# Editing a minibinder against a manganese transport regulator

The target is the manganese transport regulator from Actinomycetes.

Target sequence: MGTPSTLRTESSACCRIELTDTVEDYLKAIFAITSLGEPASTSGVAARLSVTPPSVTAMLHRMRDSGLVATTTWGHVLLTEHGAVHARSVVRRHRLLETFLHRVLGVSWDEVHEEAEVLEHHLSTRLENLIDAALGFPDRDPHGDPIPSVRGKHEEHGETPLAQSGPGDIFLVQRVYDTDSIALRHLAELDIRPGVSIEVERRPSDLAPMWVRVGGERCSLSCAVVNLIHGRIESSAAAS

Starting binder sequence: SEKRLERIEKIIEVLIKLVEKFYERGKLTPEEAREDLERLYRALEQYRERRREVRRERRRHHHHH

Here is the predicted structure of the unmutated complex.
């Protein structure tokens, strides 16, 4: 009957429940998967956290017992309202810290994620809020990911993958997934980052590179790199 | 790696200075500042010890080659 407590870390102001570092990591993982509209499976969570599926199953049982998650009839995991409050708090801390590391300390956007993962567990909510204010209350982190507000509102996903754009489109980059450090460094060299507009030229197939123009300079993006980029189509050659 | 651990330590040191600056500017009470500093110094010592362990392992491997 010895079940480790998942509620021993410092709690959020909402419920005063202390969460372990491990529970916080699980909350972030589930939040990330479900925010993309995907079901959070045990295997998906295990892959994201680089842990074994049995470990995930055991942790999810504890988190369900603590009221942080629920299981659907299909065996997928969802955050409860209570779990979502905590998940947003951890995600906010993570993304504020990434923004601080990047803007203030000059840490490259391909390195901030791993540093933030470790350091976020050592930040109090009060320090987090002071950092937020010092940064001028940023809405997005260096990768374009929205920073959840203290009040818990999440941003709707209206972004289109760059892969779905076609020749002549002017594409506004809004978000770049930070899962590939080499790709992030490459994009930085090309001056492709959130807020930049690029002109899409041609893509003869899903396996071919995509040619784009950034500031008048032509460059090619591999399929893998294209799949990291999200945003919106501002115009098409037919419309402009 | 030893370089990543050293970087983490430096970042924690910056966070410590930031807490001290917030305290000097009246943004934190003495108790709040103490709590944040205790947390950060505990983390700093944790990473310093891990770096010392990595260095000890490297020296053992060098002596066996």
């Amino acid at each position: 009957m010895g079940t480790p407590s998942t509620l021993r870390t410092e709690s959020s102001a909402c419920c005063r429940i202390e969460l372990t570092d491990t529970v916080e990591d699980y909350l972030k993982a589930i939040f990330a998967i479900t925010s993309l509209g995907e079901p959070a499976s045990t295997s998906g969570v295990a892959a994201r956290l680089s842990v074994t599926p049995p470990s995930v199953t055991a942790m999810l049982h504890r988190m369900r017992d603590s009221g942080l998650v629920a299981t659907t009839t299909w065996g997928h995991v969802l955050l409860t309202e209570h779990g979502a409050v905590h998940a947003r708090s951890v995600v906010r801390r993570h993304r504020l810290l990434e923004t601080f590391l990047h803007r203030v300390l000059g840490v490259s956007w391909d390195e901030v994620h791993e540093e933030a993962e470790v350091l976020e567990h050592h930040l109090s909510t009060r320090l987090e809020n002071l950092i937020d204010a010092a940064l001028g209350f940023p809405d997005r982190d260096p990768h374009g990911d929205p920073i959840p507000s203290v009040r818990g509102k999440h941003e709707e996903h209206g972004e289109t993958p760059l892969a779905q754009s076609g020749p002549g489109d002017i594409f506004l980059v809004q978000r770049v997934y930070d899962t590939d450090s080499i790709a992030l460094r490459h994009l930085a060299e090309l001056d492709i980052r959130p807020g930049v507009s690029i002109e899409v030229e041609r893509r003869p197939s899903d396996l071919a590179p995509m040619w784009v123009r950034v500031g008048g300079e032509r460059c090619s993006l591999s399929c893998a790199v294209v799949n990291l980029i999200h945003g919106r189509i501002e115009s098409s050659a037919a419309a402009s | 790696s030893e370089k990543r651990l050293e970087r983490i330590e430096k970042i924690i040191e910056v966070l410590i200075k930031l807490v001290e600056k917030f305290y000097e500017r009246g943004k934190l009470t003495p108790e709040e500042a103490r709590e944040d500093l205790e947390r950060l110094y505990r983390a700093l010592e944790q990473y310093r010890e891990r770096r010392r362990e990595v260095r000890r392992e490297r020296r053992r491997h060098h002596h066996h080659h």

All structures and binding effects described here are computed, not measured.

## R4Y/R39G/A43S

R4Y/R39G/A43S is predicted to destabilize the complex greatly relative to the starting design, our first reference. In that design, binder Arg4 on helix 1 forms salt bridges with target Glu114 and Glu115, while Arg39 and Ala43 on helix 2 meet target His122. The variant has no reliable pose. Lost charge pairing and a helix-loosening glycine could both contribute.

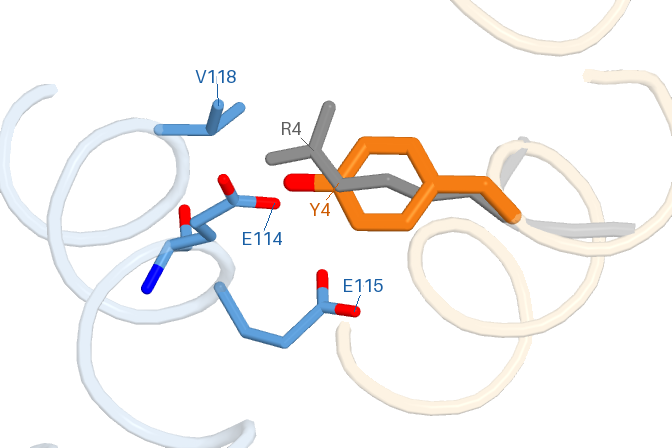
R4Y overlaid on the reference pose, with the old side chain gray, the new one orange and target Glu114, Glu115 and Val118 blue. Dashes in these pictures mark polar contacts in a single prediction; the description keeps to bonds found in a majority of the models.

## L15K/Y47W

With L15K/Y47W, predicted binding is much weaker. Binder Leu15 and Tyr47 originally rest against target Phe100 and Val118, respectively. Their replacements cannot be placed confidently, but I suspect lysine's charge is costly on such a nonpolar surface, and tryptophan may fit poorly too.

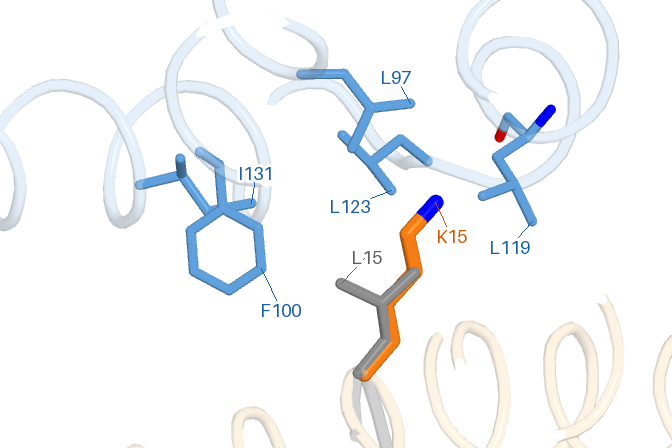
L15K superimposed on the reference pose among target Leu97, Phe100, Leu119, Leu123 and Ile131.

## I11V/L18M/V19Y

I11V/L18M/V19Y is expected to reduce affinity. All three edits alter the hydrophobic face of binder helix 1, where Ile11 nestles among target Leu101, Leu105, Glu115 and Leu119, Leu18 meets target Phe100 and Ile131, and Val19 meets target Leu127. Reshaping this face plausibly spoils the fit, though the new geometry is uncertain.

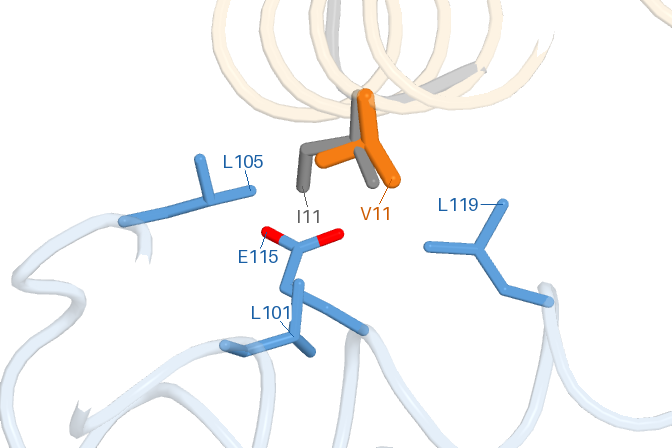
I11V laid onto the reference pose beside target Leu101, Leu105, Glu115 and Leu119.

## R4L/Y47T/H65Q

For R4L/Y47T/H65Q, the predicted effect is negative. Leucine cannot replace the salt bridges of binder Arg4, and threonine may be too short to reach target Val118 as tyrosine does. Binder His65, at the tail, has no stable contact to lose. Without a dependable pose, these explanations remain inferences.

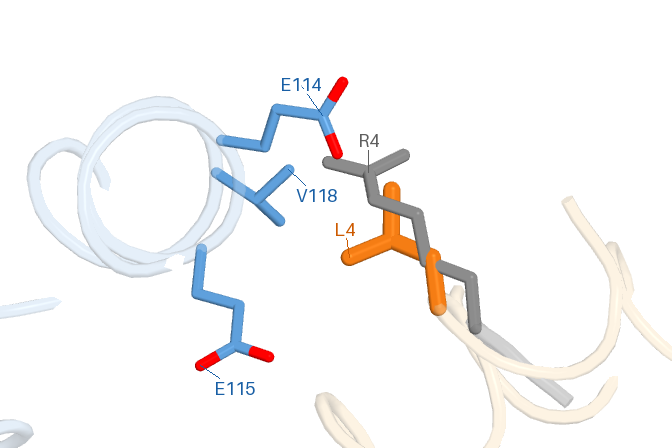
R4L beside target Glu114, Glu115 and Val118.

## I8R/I12L/D36A

With I8R/I12L/D36A, predicted affinity falls. In the reference, binder Ile8 only grazes the target, Ile12 leans on target Leu119, and Asp36 makes a hydrogen bond to target Ser124 and a salt bridge to target Arg126. Alanine can make neither bond, a likely cost, although the variant's placement is unresolved.

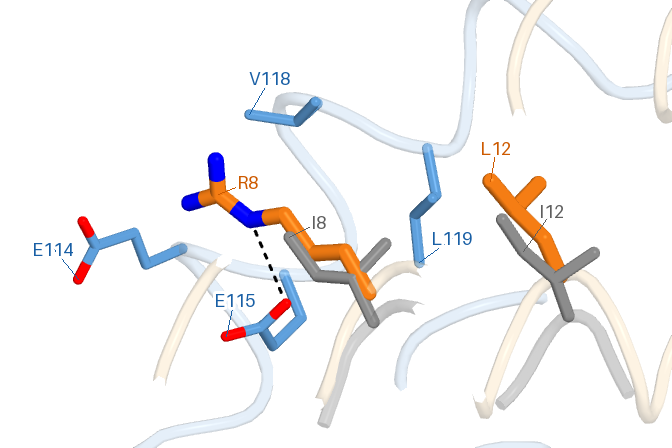
I8R and I12L with target Glu114, Glu115, Val118 and Leu119.

## I11E/D36L/R39Q

I11E/D36L/R39Q is predicted to destabilize the complex. It puts a carboxylate where binder Ile11 sits among target leucines, removes the one paired with target Arg126, and shortens the side chain that reaches the backbone of target Leu123. No convincing pose emerges, and any of these could be responsible.

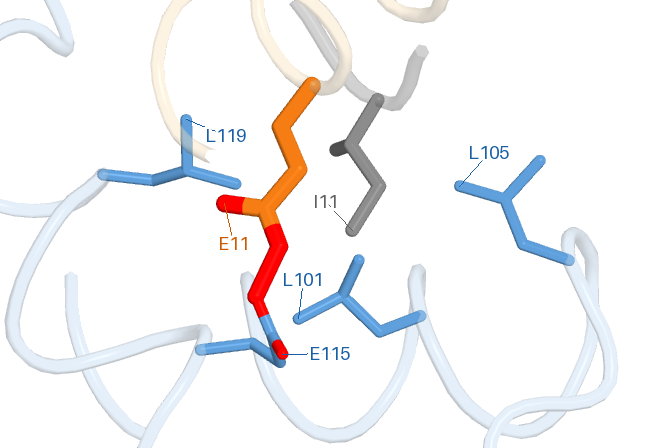
I11E amid target Leu101, Leu105, Glu115 and Leu119.

## K10W

K10W is expected to enhance affinity, and this variant replaces the starting design as the reference. Binder Lys10 on helix 1 has no persistent partner, whereas tryptophan lies against target Leu105. As the only edit it earns the credit, probably because its broad ring extends the hydrophobic interface.

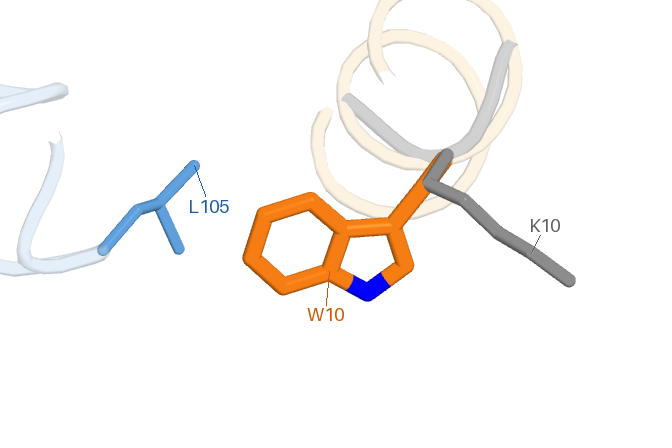
K10W next to target Leu105.

## R4F/E38A/R51Y

R4F/E38A/R51Y leaves predicted binding essentially unchanged and is not kept. Binder Phe4 trades arginine's polar bonds for packing against target Glu114, Glu115 and Val118, and binder Ile8 gains contact with target Glu115 and Leu119. The other edited positions engage the target neither before nor after. New packing may roughly repay the lost salt bridges.

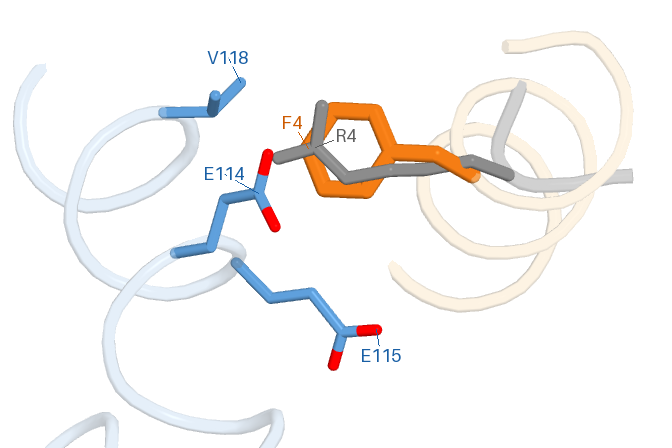
R4F with target Glu114, Glu115 and Val118.

## L40F/Q46R

With L40F/Q46R, predicted affinity rises, and both helix 2 edits enter the reference. Binder Leu40 only brushes target His122 and Leu127, while the larger phenylalanine settles against both. Binder Arg46 finds no lasting partner here and Arg39 loses contact with target Ser124, so better filling at position 40 is the likelier explanation.

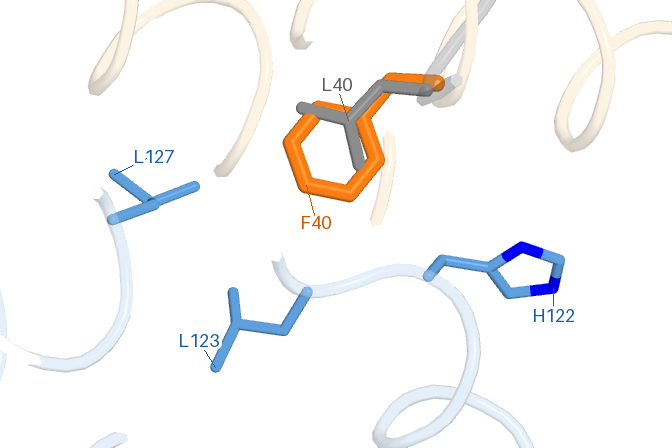
L40F near target His122, Leu123 and Leu127.

## I8R/V14A/F40L

The predicted effect of I8R/V14A/F40L is negative. Binder Arg8 gains salt bridges to target Glu114 and Glu115, but binder Arg4 loses bonds to the same pair, suggesting competition. Binder Ala14 still reaches target Leu105 with less surface to offer, and Leu40 gives up target His122.

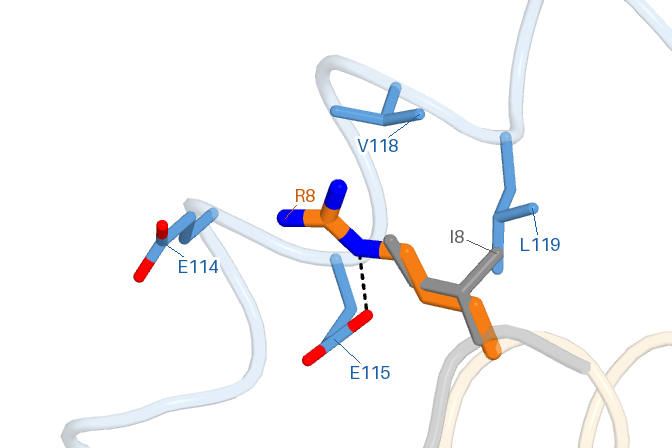
I8R alongside target Glu114, Glu115, Val118 and Leu119.

## F22L/D36Q/Y47L

F22L/D36Q/Y47L is expected to reduce affinity sharply. The binder loses the Phe22 ring that covers target Leu127 and Leu130, the Tyr47 ring at target Val118, and the charge facing target Arg126. These losses may add up, but there is no trustworthy pose to check.

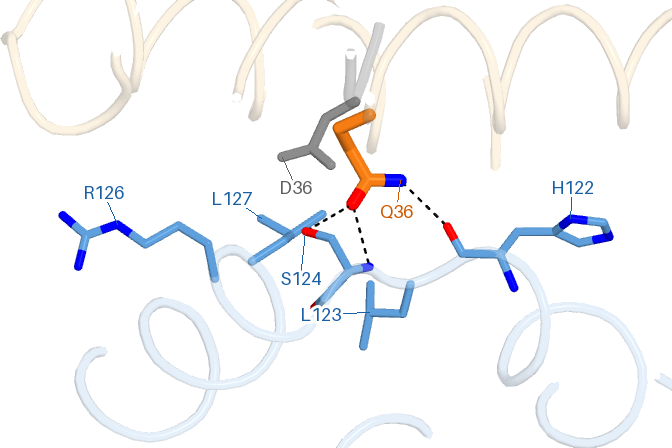
D36Q with target His122, Leu123, Ser124, Arg126 and Leu127.

## R4F/L5W/H62G

R4F/L5W/H62G is predicted to stabilize the complex and becomes the reference. Binder Phe4 again exchanges salt bridges for packing, and Trp5 reaches target Val118, which leucine did not. Binder Ile8 and Arg39 also gain contacts, while position 62 makes none. Since the earlier Phe4 variant was neutral, Trp5 may make the difference, though it is never tested alone.

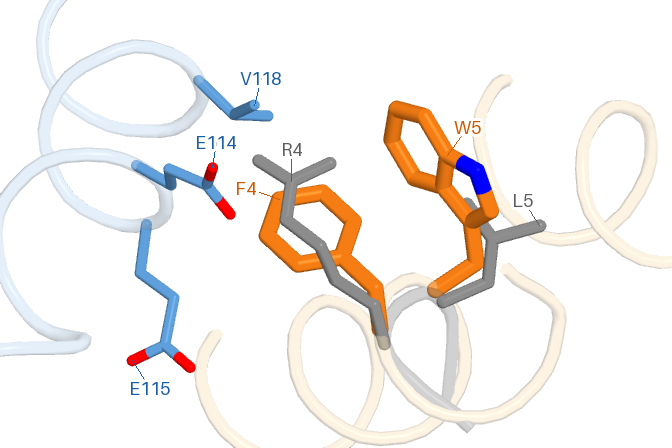
R4F and L5W beside target Glu114, Glu115 and Val118.

## F4R/E13R/Y47V

After F4R/E13R/Y47V, predicted binding is weaker. Binder Arg4 recovers a salt bridge to target Glu114 but lacks phenylalanine's wider packing. Binder Tyr47, which by now touches target Val118 and hydrogen-bonds to target His122, gives way to a valine that reaches neither. Position 13 stays out of contact, so the two lost rings seem the probable cause.

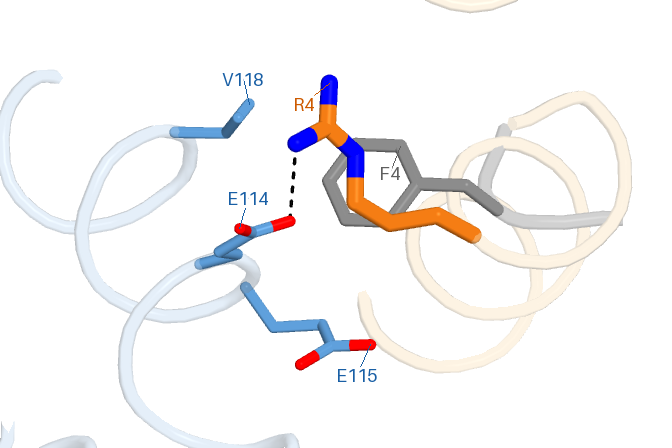
F4R near target Glu114, Glu115 and Val118.

## W5L/V14I/F40L

With W5L/V14I/F40L, predicted affinity falls steeply. Binder Leu5 lets go of target Val118, and Leu40 merely skims target His122. Binder Ile14 holds on to target Leu105, but its neighbours Trp10 and Leu15 lose their contacts. Thinner packing on both helices could explain the size of the drop.

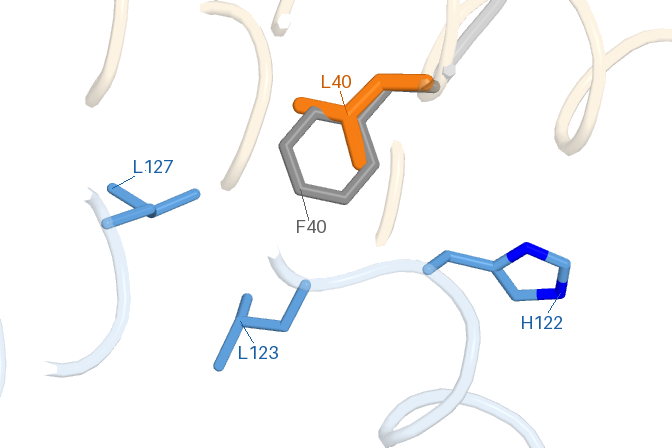
F40L beside target His122, Leu123 and Leu127.

## I8V/I11W/R39Q

I8V/I11W/R39Q has a strongly negative predicted effect. Binder Ile11 is already surrounded by target leucines, so tryptophan is probably too bulky. The other edits shorten side chains that meet target Glu115, Val118 and Leu119 (binder Ile8) and target Ser124 (binder Arg39). The variant's pose is too uncertain to confirm a clash.

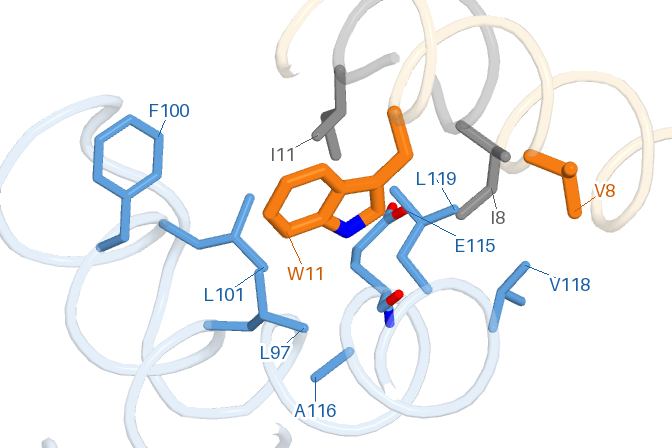
I11W and I8V among target residues including Phe100, Leu101, Glu115, Val118 and Leu119.

## F22Y/F40L

F22Y/F40L is predicted to destabilize the complex severely. Binder Tyr22 keeps target Leu130 but loses Leu127, Leu40 loses target His122, and binder Leu18 and Lys27 disengage too. The added hydroxyl may sit badly among leucines, although its effect cannot be separated from that of shrinking residue 40.

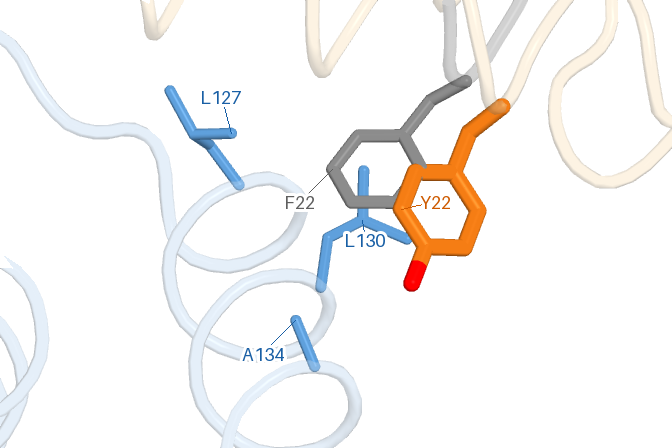
F22Y with target Leu127, Leu130 and Ala134.

## I12F/L28I

For I12F/L28I, predicted binding is far weaker. Binder Phe12 keeps target Leu119 and adds His122, yet binder Trp5, Ile8 and Leu15 all shed contacts, as though the ring props helix 1 away. In the binder's loop, Ile28 scarcely reaches target Arg126 and Leu130, against which leucine had rested.

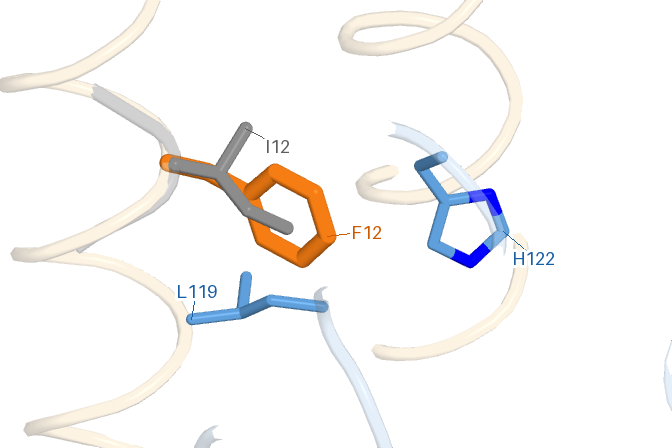
I12F next to target Leu119 and His122.

## E6L/P30R/E45A

E6L/P30R/E45A is expected to enhance affinity, and the edits are carried forward. None of these binder positions consistently touches the target before or after, so contacts do not explain the gain. All three new residues favor helices, which might help the binder hold its shape.

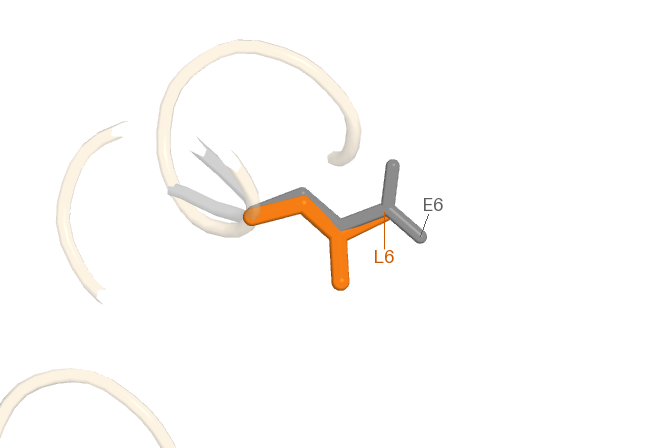
E6L on the binder, with no target residue close enough to draw.

## The resulting design

The best design combines K10W, L40F/Q46R, R4F/L5W/H62G and E6L/P30R/E45A. Its predicted binding is much stronger than the starting design's, and its interface is modelled with confidence.

Final binder sequence: SEKFWLRIEWIIEVLIKLVEKFYERGKLTREEAREDLERFYRALARYRERRREVRRERRRHGHHH

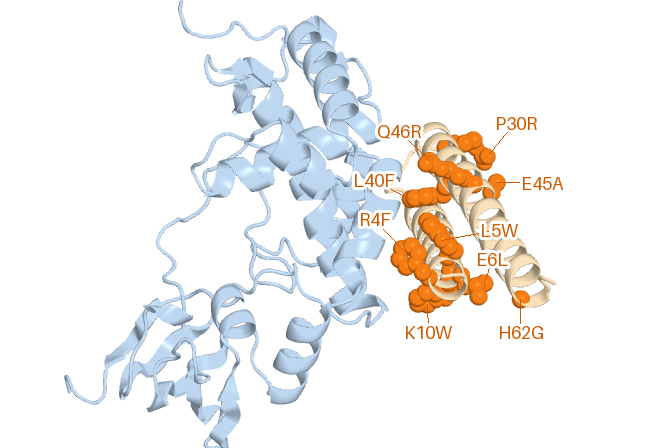
The whole final complex, with the target pale blue, the binder pale orange and side chains that differ from the start as orange spheres.

## What this target wants from a binder

The predictions favor a long hydrophobic face on binder helix 1. Aliphatic Ile8, Ile11, Ile12, Val14, Leu15, Leu18 and Val19 cover the target surface around Phe100, Leu105, Leu119 and Leu127. Aromatic rings suit the surrounding binder positions: Phe4 and Trp5 at target Val118, Trp10 at target Leu105, Phe22 at target Leu127 and Leu130, and Phe40 and Tyr47 at target His122.

They also favor keeping the binder's grip on target Arg126, with Leu28 alongside it and acidic Glu35 and Asp36 pairing with its charge. In the final model, binder Arg7 pairs with target Glu111 and Glu115, Arg46 pairs with target Asp21, and Arg39 rests against target Ser124.

On the binder, the predictions argue against charge at 11 or 15, large rings at 11 or 12, a neutral residue at 36, tyrosine at 22, and smaller replacements for the rings at 5, 22, 40 and 47. Only Trp10 is tested alone, so the other preferences are inferred from combined edits and modelled contacts.